# Reading a minibinder's interface with bL28m

The target is bL28m, a protein of the large subunit of the mitochondrial ribosome, here from Neoptera. Its binding site spans strands, loops and short stretches of helix, mixing hydrophobic and charged side chains.

Target sequence: MSSMAIKTLGKFIKPGIFDKGTGALLPEAYKKFYKEWKLTEPTAVHYIPEEGKFRRDEVTGEVRPIQNHPIPVIYPKEAHEQMWGGEGIVQGFQIRDWRRRRVPHFWMPHLKRSVVYSEVLNKYISVVVTERTISLINSNYGFDHYLLKTPACDLKALLPLTLKRKILQELEKGCPTYQNEPDKQKEVYNKYKQYLSAYTSEEIEWYGYSFPAACKKIEASIEAQNKPVPLKHVYRTQLIEKLKEAGIKETTEEVAVGSATTWLNKINPFAKET

Starting binder, 73 residues: QYYYRSFDFEYYEYDPRTGRRRWYSARYRGYYSPEFEALNERLEDFMEDNGMDEEELYYYMTMIYDELERFLQ

The two are predicted to dock like this:
Amino acid sequence: MSSMAIKTLGKFIKPGIFDKGTGALLPEAYKKFYKEWKLTEPTAVHYIPEEGKFRRDEVTGEVRPIQNHPIPVIYPKEAHEQMWGGEGIVQGFQIRDWRRRRVPHFWMPHLKRSVVYSEVLNKYISVVVTERTISLINSNYGFDHYLLKTPACDLKALLPLTLKRKILQELEKGCPTYQNEPDKQKEVYNKYKQYLSAYTSEEIEWYGYSFPAACKKIEASIEAQNKPVPLKHVYRTQLIEKLKEAGIKETTEEVAVGSATTWLNKINPFAKET
Amino acid sequence: QYYYRSFDFEYYEYDPRTGRRRWYSARYRGYYSPEFEALNERLEDFMEDNGMDEEELYYYMTMIYDELERFLQ
């Protein structure tokens, strides 16, 4: 504490996104997700550290230093509706010929539209993916396993994070999608229930939201808590109770009117025909 | 079609103390499809003709990707 206080005497402390405005209202469950998503080092995909200090180019014979610096990866906003599996856009320069001229170039991941199946949600989902995403799904033996095993920093996009939240929510409820197939329901729940131990119910509720969406969610929650009961609902409830106490009389009258409505339904020939 | 490939390339980051470019050599690893080579050639020509910098490159990569996605659908 005193070392930190000395450090800030000559400079102001810049407030973080959770220190001001609506961000200060967000629960610890969201802050935990955000730390996993944005503040955790993702698995290296396009960059893999190498041993040694130098390597030789097999084609040119040129010796280059091994620098072991992470490659900057560009992740466009459109990718948030897709599943890139940790791949990204890389911008850099190719080295041309004896002059070592730097020619600008980018490397684009190979994208394709594919259909994935979520067993927990019992849904087929058409989504744009990279080859690495398909490889990861297969190596994890299923789409749900892939999402549930993968930390938020490696999923990165809002679509897989949202799907992961929905899968966790379905599991938390006991897989109600299969309520009409109890044997299948039990099979699916038991297959994936292990992933619930990593999260509390509140952590699942707040998982996979962007910061702006989380702010809107907490604002809506606070507004709902402070919203007064409209007086017309109070009067309507009171009126209903009064009608129930006197209601044999009014219910009898409503039944008579309802009988007239039933008669009109009887003469409608289209009720049962094509 | 496509292949898992490695490429040597260079990139830079700005040194926060000096504001000058600091160059790195790296090896890219990933799946690569050669149908995007024509887009890199058009990008190179467009950048040279207009004197574009790397920040503008990021913007144009997004535009080129959107066109390719529509074409591939």
């Amino acid at each position: 504490m005193s070392s930190m206080a000395i450090k800030t005497l000559g400079k102001f402390i810049k407030p973080g996104i959770f220190d001001k405005g609506t961000g200060a209202l967000l629960p610890e469950a969201y802050k935990k997700f955000y730390k996993e998503w944005k503040l955790t080092e993702p698995t290296a995909v396009h960059y893999i550290p190498e041993e040694g200090k130098f390597r030789r180019d097999e084609v040119t014979g040129e010796v280059r230093p091994i620098q072991n610096h992470p490659i900057p990866v560009i992740y466009p906003k459109e990718a948030h509706e897709q599943m890139w599996g940790g791949e990204g856009i890389v911008q850099g320069f190719q080295i041309r010929d004896w002059r070592r001229r730097r020619v600008p170039h980018f490397w684009m991941p190979h994208l394709k539209r594919s259909v994935v199946y979520s067993e927990v949600l019992n849904k087929y989902i058409s989504v744009v993916v990279t080859e690495r995403t398909i490889s990861l799904i297969n190596s994890n033996y299923g789409f749900d396993h892939y999402l549930l095993k993968t930390p938020a920093c490696d999923l990165k996009a809002l679509l897989p994070l949202t799907l992961k939240r929905k899968i966790l929510q379905e599991l938390e409820k006991g897989c109600p999608t299969y309520q009409n197939e109890p044997d299948k329901q039990k099979e699916v729940y038991n297959k994936y229930k292990q992933y619930l131990s990593a999260y509390t119910s509140e952590e699942i509720e707040w998982y996979g939201y962007s910061f702006p969406a989380a702010c809107k969610k907490i604002e809506a929650s606070i507004e709902a808590q402070n919203k007064p009961v409209p007086l017309k609902h109070v009067y309507r409830t009171q009126l209903i109770e009064k009608l129930k106490e006197a209601g044999i009389k009014e219910t009898t009258e409503e039944v008579a009117v309802g009988s007239a409505t039933t008669w009109l339904n009887k003469i409608n020939p289209f009720a049962k025909e094509t | 079609q496509y292949y898992y490939r490695s490429f040597d390339f260079e990139y830079y980051e700005y040194d926060p103390r000096t504001g000058r470019r600091r160059w790195y050599s790296a090896r890219y690893r990933g799946y690569y499809s050669p149908e995007f080579e024509a887009l890199n050639e058009r990008l190179e020509d467009f950048m040279e003709d207009n004197g574009m910098d790397e920040e503008e490159l990021y913007y144009y990569m997004t535009m080129i990707y959107d066109e390719l996605e529509r074409f591939l659908q």

The structures here are computed, as is every verdict on whether a mutation strengthens, weakens or maintains binding; none is measured. Each mutant is built from and compared with the reference, the best design so far. Mutations are always in the binder, and residues of bL28m are marked as the target's.

## Helix 1 and the binder's strands

Q: What does N40→D/E54→M do to the starting design?

A: It gives a poorer predicted binder. N40, in helix 1, hydrogen-bonds to target H105 and the backbone of target F106, whereas E54, in helix 2, only grazes target Q91. Aspartate lacks asparagine's hydrogen-bond donor, which may matter, but the mutant has no reliable pose to confirm this.

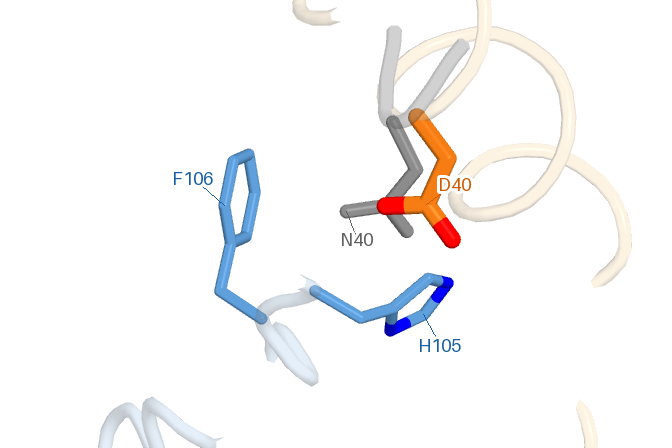
N40→D, overlaid on the reference pose near target H105 and F106, with the old side chain gray, the new one orange and target residues blue. These views use one predicted model apiece and draw its polar contacts as dashes; the text follows the consensus of the predictions, so the two can differ.

Q: How does A26→W/N40→S fare?

A: This is a far poorer predicted binder. A26, in strand 2, sits against target I71, where tryptophan might crowd the interface, and serine may fall short of N40's partners. With no dependable pose, both explanations are guesses.

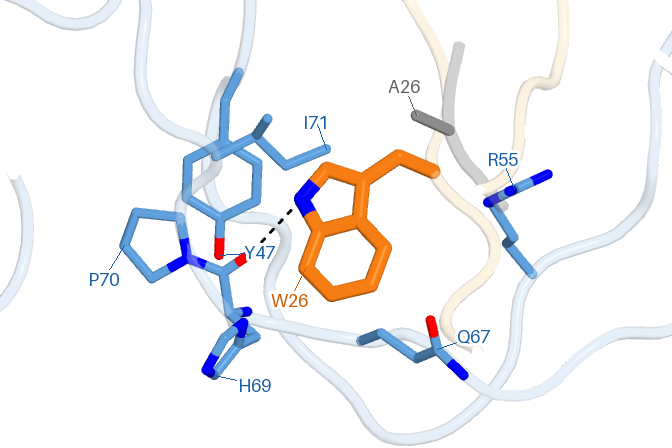
A26→W beside target Y47, H69 and I71.

Q: What follows from E10→K/E44→D/L57→M?

A: A poorer predicted binder results, in a shifted pose. In strand 1, K10 retains the backbone hydrogen bond with target F93 but loses glutamate's packing on target I95 and salt bridge with target R102. Putting a positive charge near that arginine is a plausible cost. D44 preserves helix 1's salt bridge with target R96, while residue 57 in helix 2 moves from target F106 to P104.

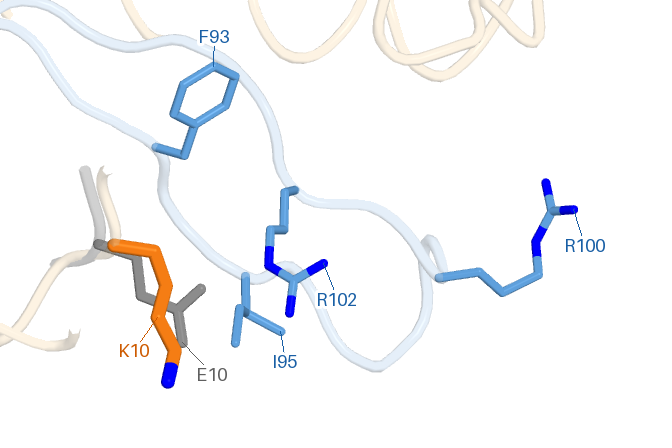
E10→K with target F93, I95 and R102.

Q: What about W23→D/E54→L/Y65→I?

A: The mutant is a much poorer predicted binder and cannot be placed with confidence. It removes two aromatic contacts: strand 2's W23 on target F93 and R102, and helix 3's Y65 on target M108. Either loss could outweigh the change at the scarcely engaged E54.

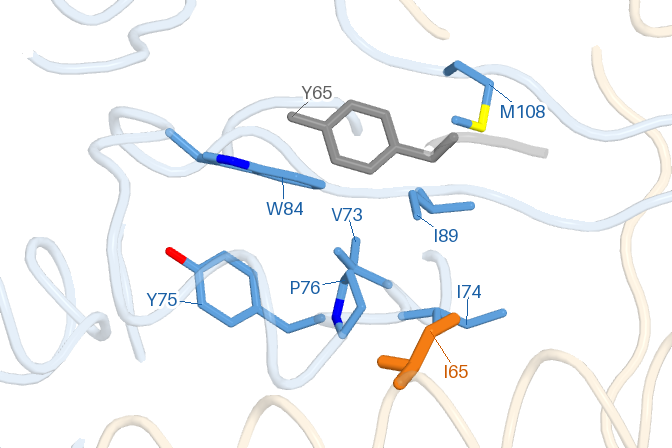
Y65→I, overlaid on the reference pose near target P76, W84 and M108.

## Helices 1 and 2

Q: How does E41→Y/E44→F/Y58→F compare?

A: It is a better predicted binder and becomes the reference. Y41 packs on target R96, where E41 had no lasting contact. F44 gives up the salt bridge with that arginine but covers target V103 and P104. As the pose shifts, residue 58 in helix 2 leaves target I74 for Q91, G92, F93 and P104, and Y65 gains target P76 and W84. Broader aromatic packing probably helps, though no single mutation can be credited.

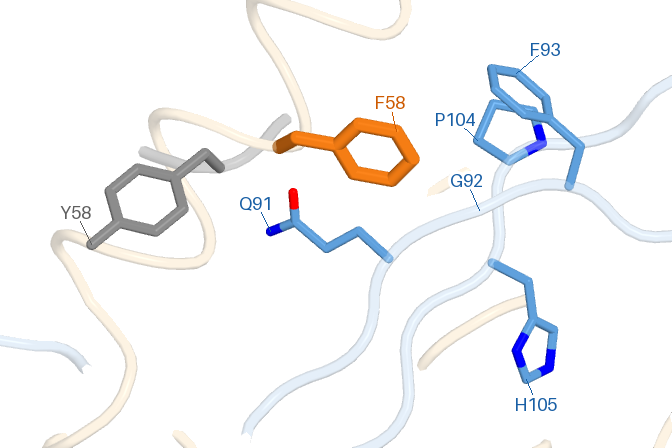
Y58→F near target Q91, F93 and P104, with the old binder overlaid on the new pose.

Q: What is the effect of F36→Y/Y41→R/F44→E?

A: These helix 1 mutations make a poorer predicted binder. F36 touches target F106, W107 and M108, but Y36 keeps only M108. R41 loses target R96, and E44 regains its salt bridge while dropping target P104. The restored charge pair apparently cannot make up for the lost packing.

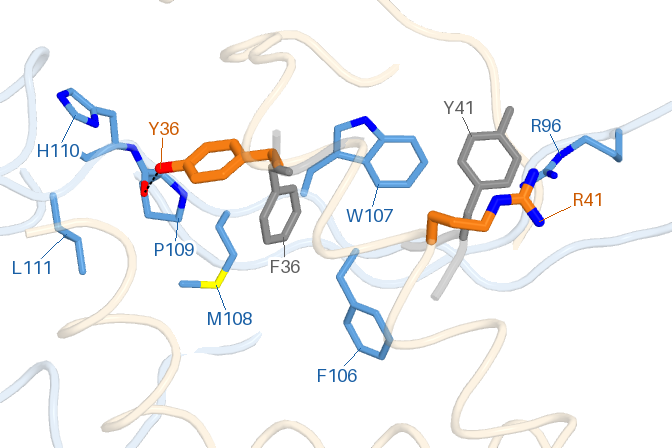
F36→Y/Y41→R with target R96, F106, W107 and M108.

Q: Where does Y2→D/F58→Y/Y60→F land?

A: It ranks as a poorer predicted binder. The N-terminal loop loses Y2's contacts with target H110 and E131, and helix 2 loses Y60's contact with target W263. Y58 keeps phenylalanine's partners despite a shift in pose, so the contacts point more toward the other mutations.

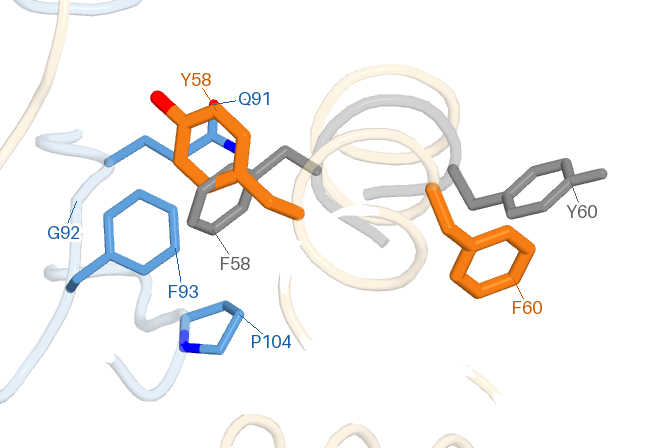
F58→Y/Y60→F with target Q91, F93 and P104, the old binder overlaid on the new pose.

## The strand pair and the residues around N40

Q: What happens with F9→L/A26→T/Q73→H?

A: The outcome is a poorer predicted binder. F9, in strand 1, rests on target I71, V90, G92 and W107, and leucine loses V90. T26 gains packing and a hydrogen bond to the backbone of target H69, while the C-terminal residue loses a faint contact with target L111. This mixed picture does not clearly explain the decline.

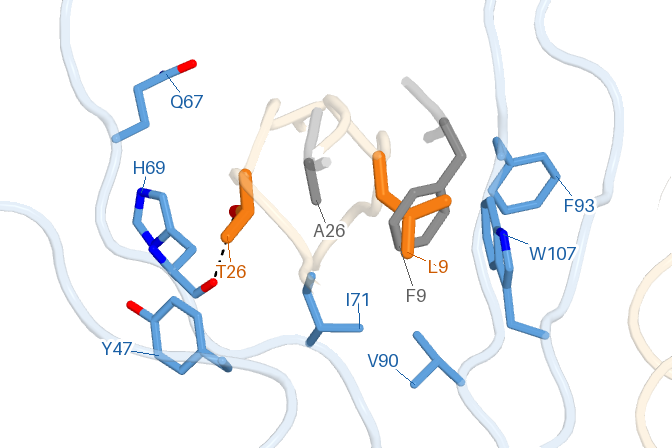
F9→L/A26→T with target H69, I71, V90 and W107.

Q: And R27→S/N40→S?

A: Here the design is a far poorer predicted binder. S27 removes a positive charge in strand 2 near target R55, which should be harmless. S40, however, loses target H105 and the hydrogen bond to target F106, and the pose shifts, pulling L43 and M47 off their partners. Serine at 40 is the likelier culprit, having appeared in an earlier large decline.

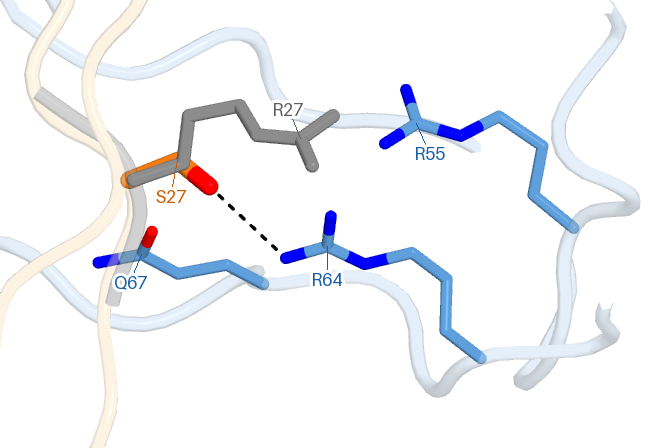
R27→S near target R55, R64 and Q67.

Q: How does F9→L/F44→I/I64→M perform?

A: It is a poorer predicted binder. L9 retains all of F9's partners, and loop residue 64 stays unengaged. I44 loses target P104, and in the shifted pose E37 and N40 lose hydrogen bonds to the target, suggesting that helix 1 is less well seated.

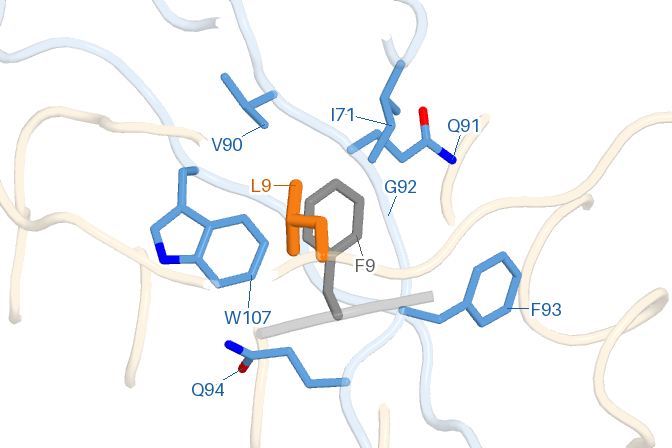
F9→L among target I71, V90, G92 and W107.

Q: What comes of E37→P/Y41→R?

A: A much poorer predicted binder emerges. P37 loses glutamate's hydrogen bond to target H105 and may distort helix 1. R41 again fails to engage target R96, perhaps through charge repulsion. The pose shifts, and Y65 leaves target W84 and M108.

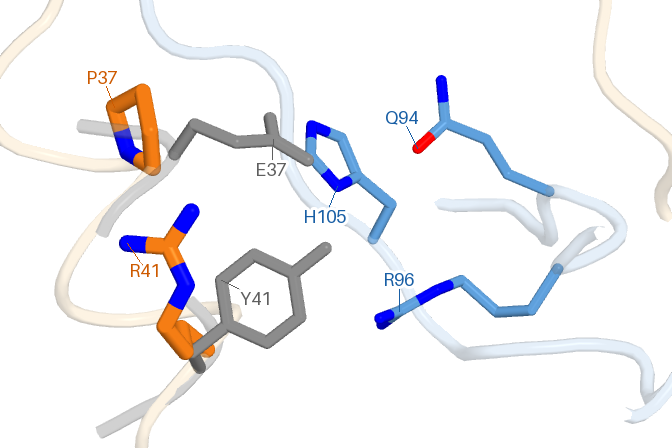
E37→P/Y41→R with target Q94, R96 and H105.

Q: What does N40→Q/I64→T do?

A: It yields a far better predicted binder, which becomes the reference. Q40 trades target H105 and F106 for M108, so asparagine's hydrogen bond is evidently dispensable in this pose. T64 packs on target L111, K112 and V128, where isoleucine had no stable contact. The shift also brings F36 onto target P109 and pairs D8 with target R64. The new fit may explain the gain, but the two mutations' shares are unknown.

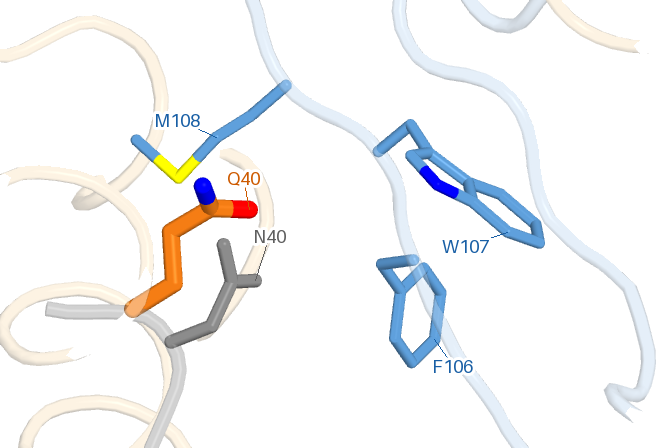
N40→Q near target F106, W107 and M108, with the old binder overlaid on the new pose.

## The strand surfaces and the helix 2–3 junction

Q: How does F9→L/E13→R/R29→H compare?

A: It is an equally good predicted binder, roughly, and the reference stays. L9 keeps only target W107, while R13 settles against target P72. H29 preserves arginine's packing on target H46 and I48 and its backbone hydrogen bonds with H46, which need no particular side chain.

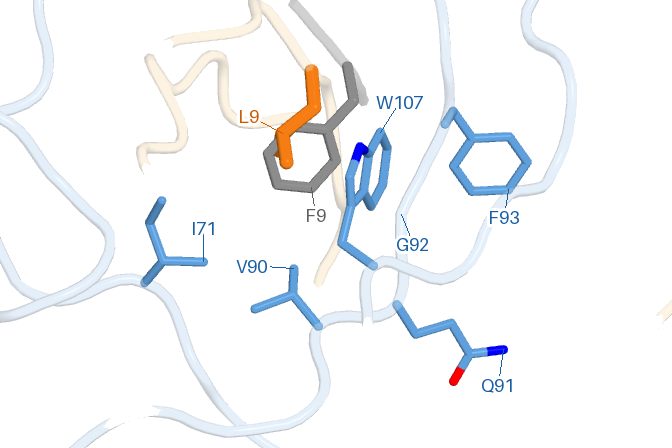
F9→L near target I71, V90 and W107.

Q: What about Y4→F/D8→A/R27→K?

A: Predicted binding is essentially unchanged, so the mutations are not kept. In strand 1, F4 gains packing on target V45, E87 and R132, while A8 loses the salt bridge with target R64. K27 no longer lies near target R55 and R64. These effects may be small, or may cancel.

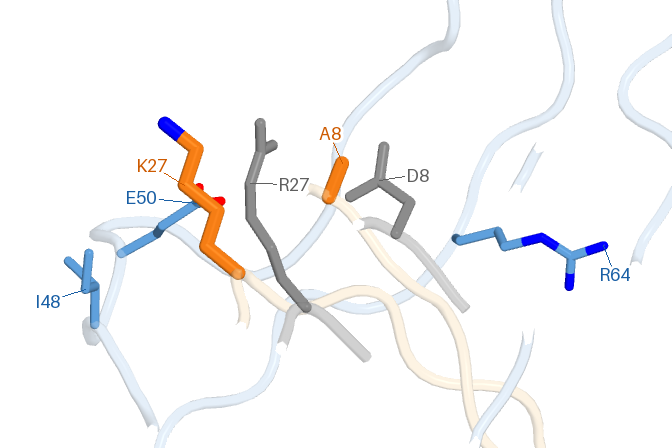
R27→K/D8→A with target I48, E50 and R64.

Q: What is the result of D8→E/Y11→F?

A: The mutant is a comparable predicted binder and does not replace the reference. E8 switches its salt bridge from target R64 to R55, and F11 adds target H69 and I71 to its contact with P72. Extra contacts need not improve a prediction.

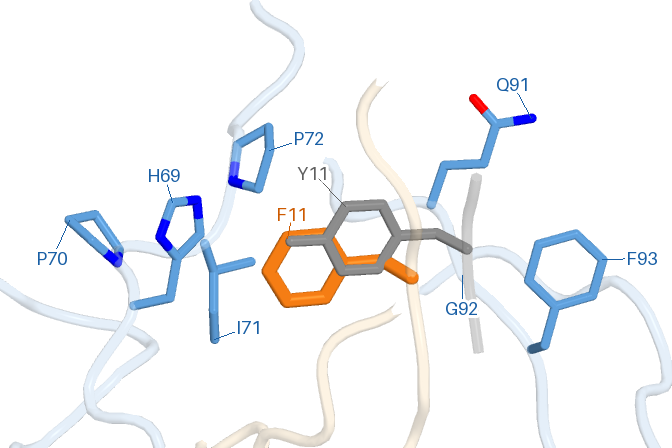
Y11→F beside target H69, I71 and P72.

Q: How does F44→W/T62→I/Y65→K fare?

A: It makes a far poorer predicted binder. In helix 2, I62 loses threonine's contact with target P76 and its backbone hydrogen bond to target Q82. K65 keeps the backbone bond with target L111 but loses target H110. W44 touches more of the target, yet F36 and Y41 lose contacts, so its bulk may unsettle helix 1.

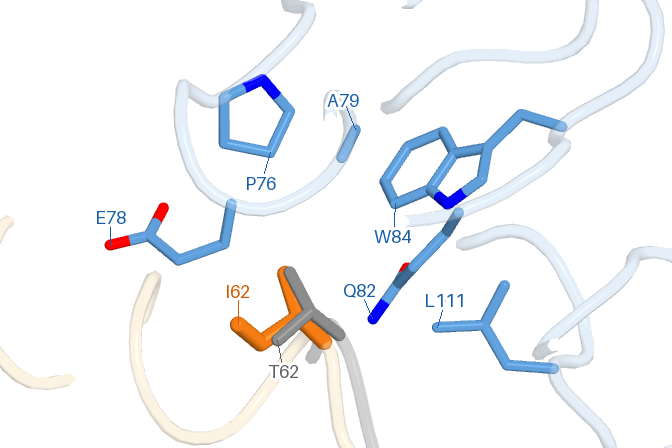
T62→I with target P76, E78, Q82 and W84.

Q: What follows from F9→A/E10→S/E55→D?

A: This design is a much poorer predicted binder, with no trustworthy pose. Alanine probably leaves F9's hydrophobic patch underfilled, and serine cannot form E10's salt bridge with target R102. E55, in helix 2, only brushes target K77, so strand 1 is the likelier source of the decline.

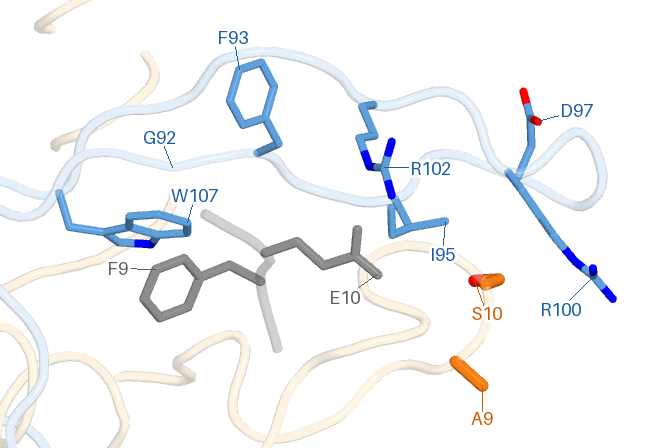
F9→A/E10→S, overlaid on the reference pose near target F93, R102 and W107.

## The whole interface

The best design carries E41→Y/E44→F/Y58→F and N40→Q/I64→T. It is a far better predicted binder than the start, with a confidently modelled interface.

Final binder: QYYYRSFDFEYYEYDPRTGRRRWYSARYRGYYSPEFEALQYRLFDFMEDNGMDEEELFYYMTMTYDELERFLQ

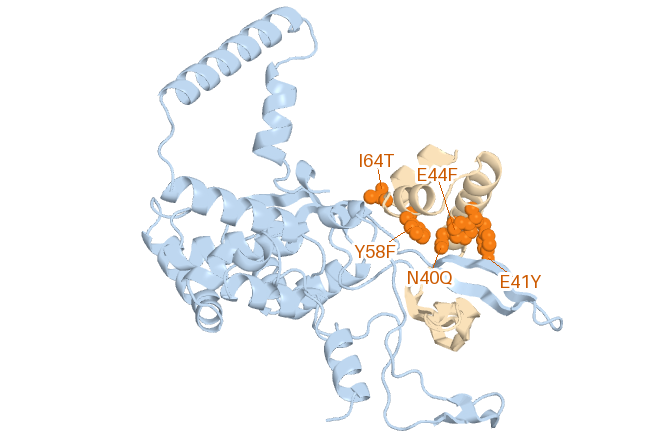
The final complex, with the target pale blue, the binder pale orange and side chains that differ from the start as orange spheres.

On the binder's strands, the predictions favor a sizeable hydrophobic residue at 9 against target W107; leucine is tolerated in one combination. They also favor glutamate at 10 facing target R102 and the ring of W23 on target F93. Backbone hydrogen bonds from binder residues 10 and 29 to target F93 and H46 hold the strands in place, while positions 8, 11 and 29 accept some variation.

On the helices, the predictions favor phenylalanine at 36, 44 and 58 around the target's F106–H110 stretch, tyrosine at 41 by target R96, and glutamine at 40 together with threonine at 64. T62 and Y65 extend the interface to target W84, H110 and L111.

The predictions disfavor positive charge at 10 or 41, serine or aspartate at 40, proline at 37, tryptophan at 26, alanine at 9 and loss of the rings at 23 or 65. Every mutant combines several mutations, so each of these preferences is an inference.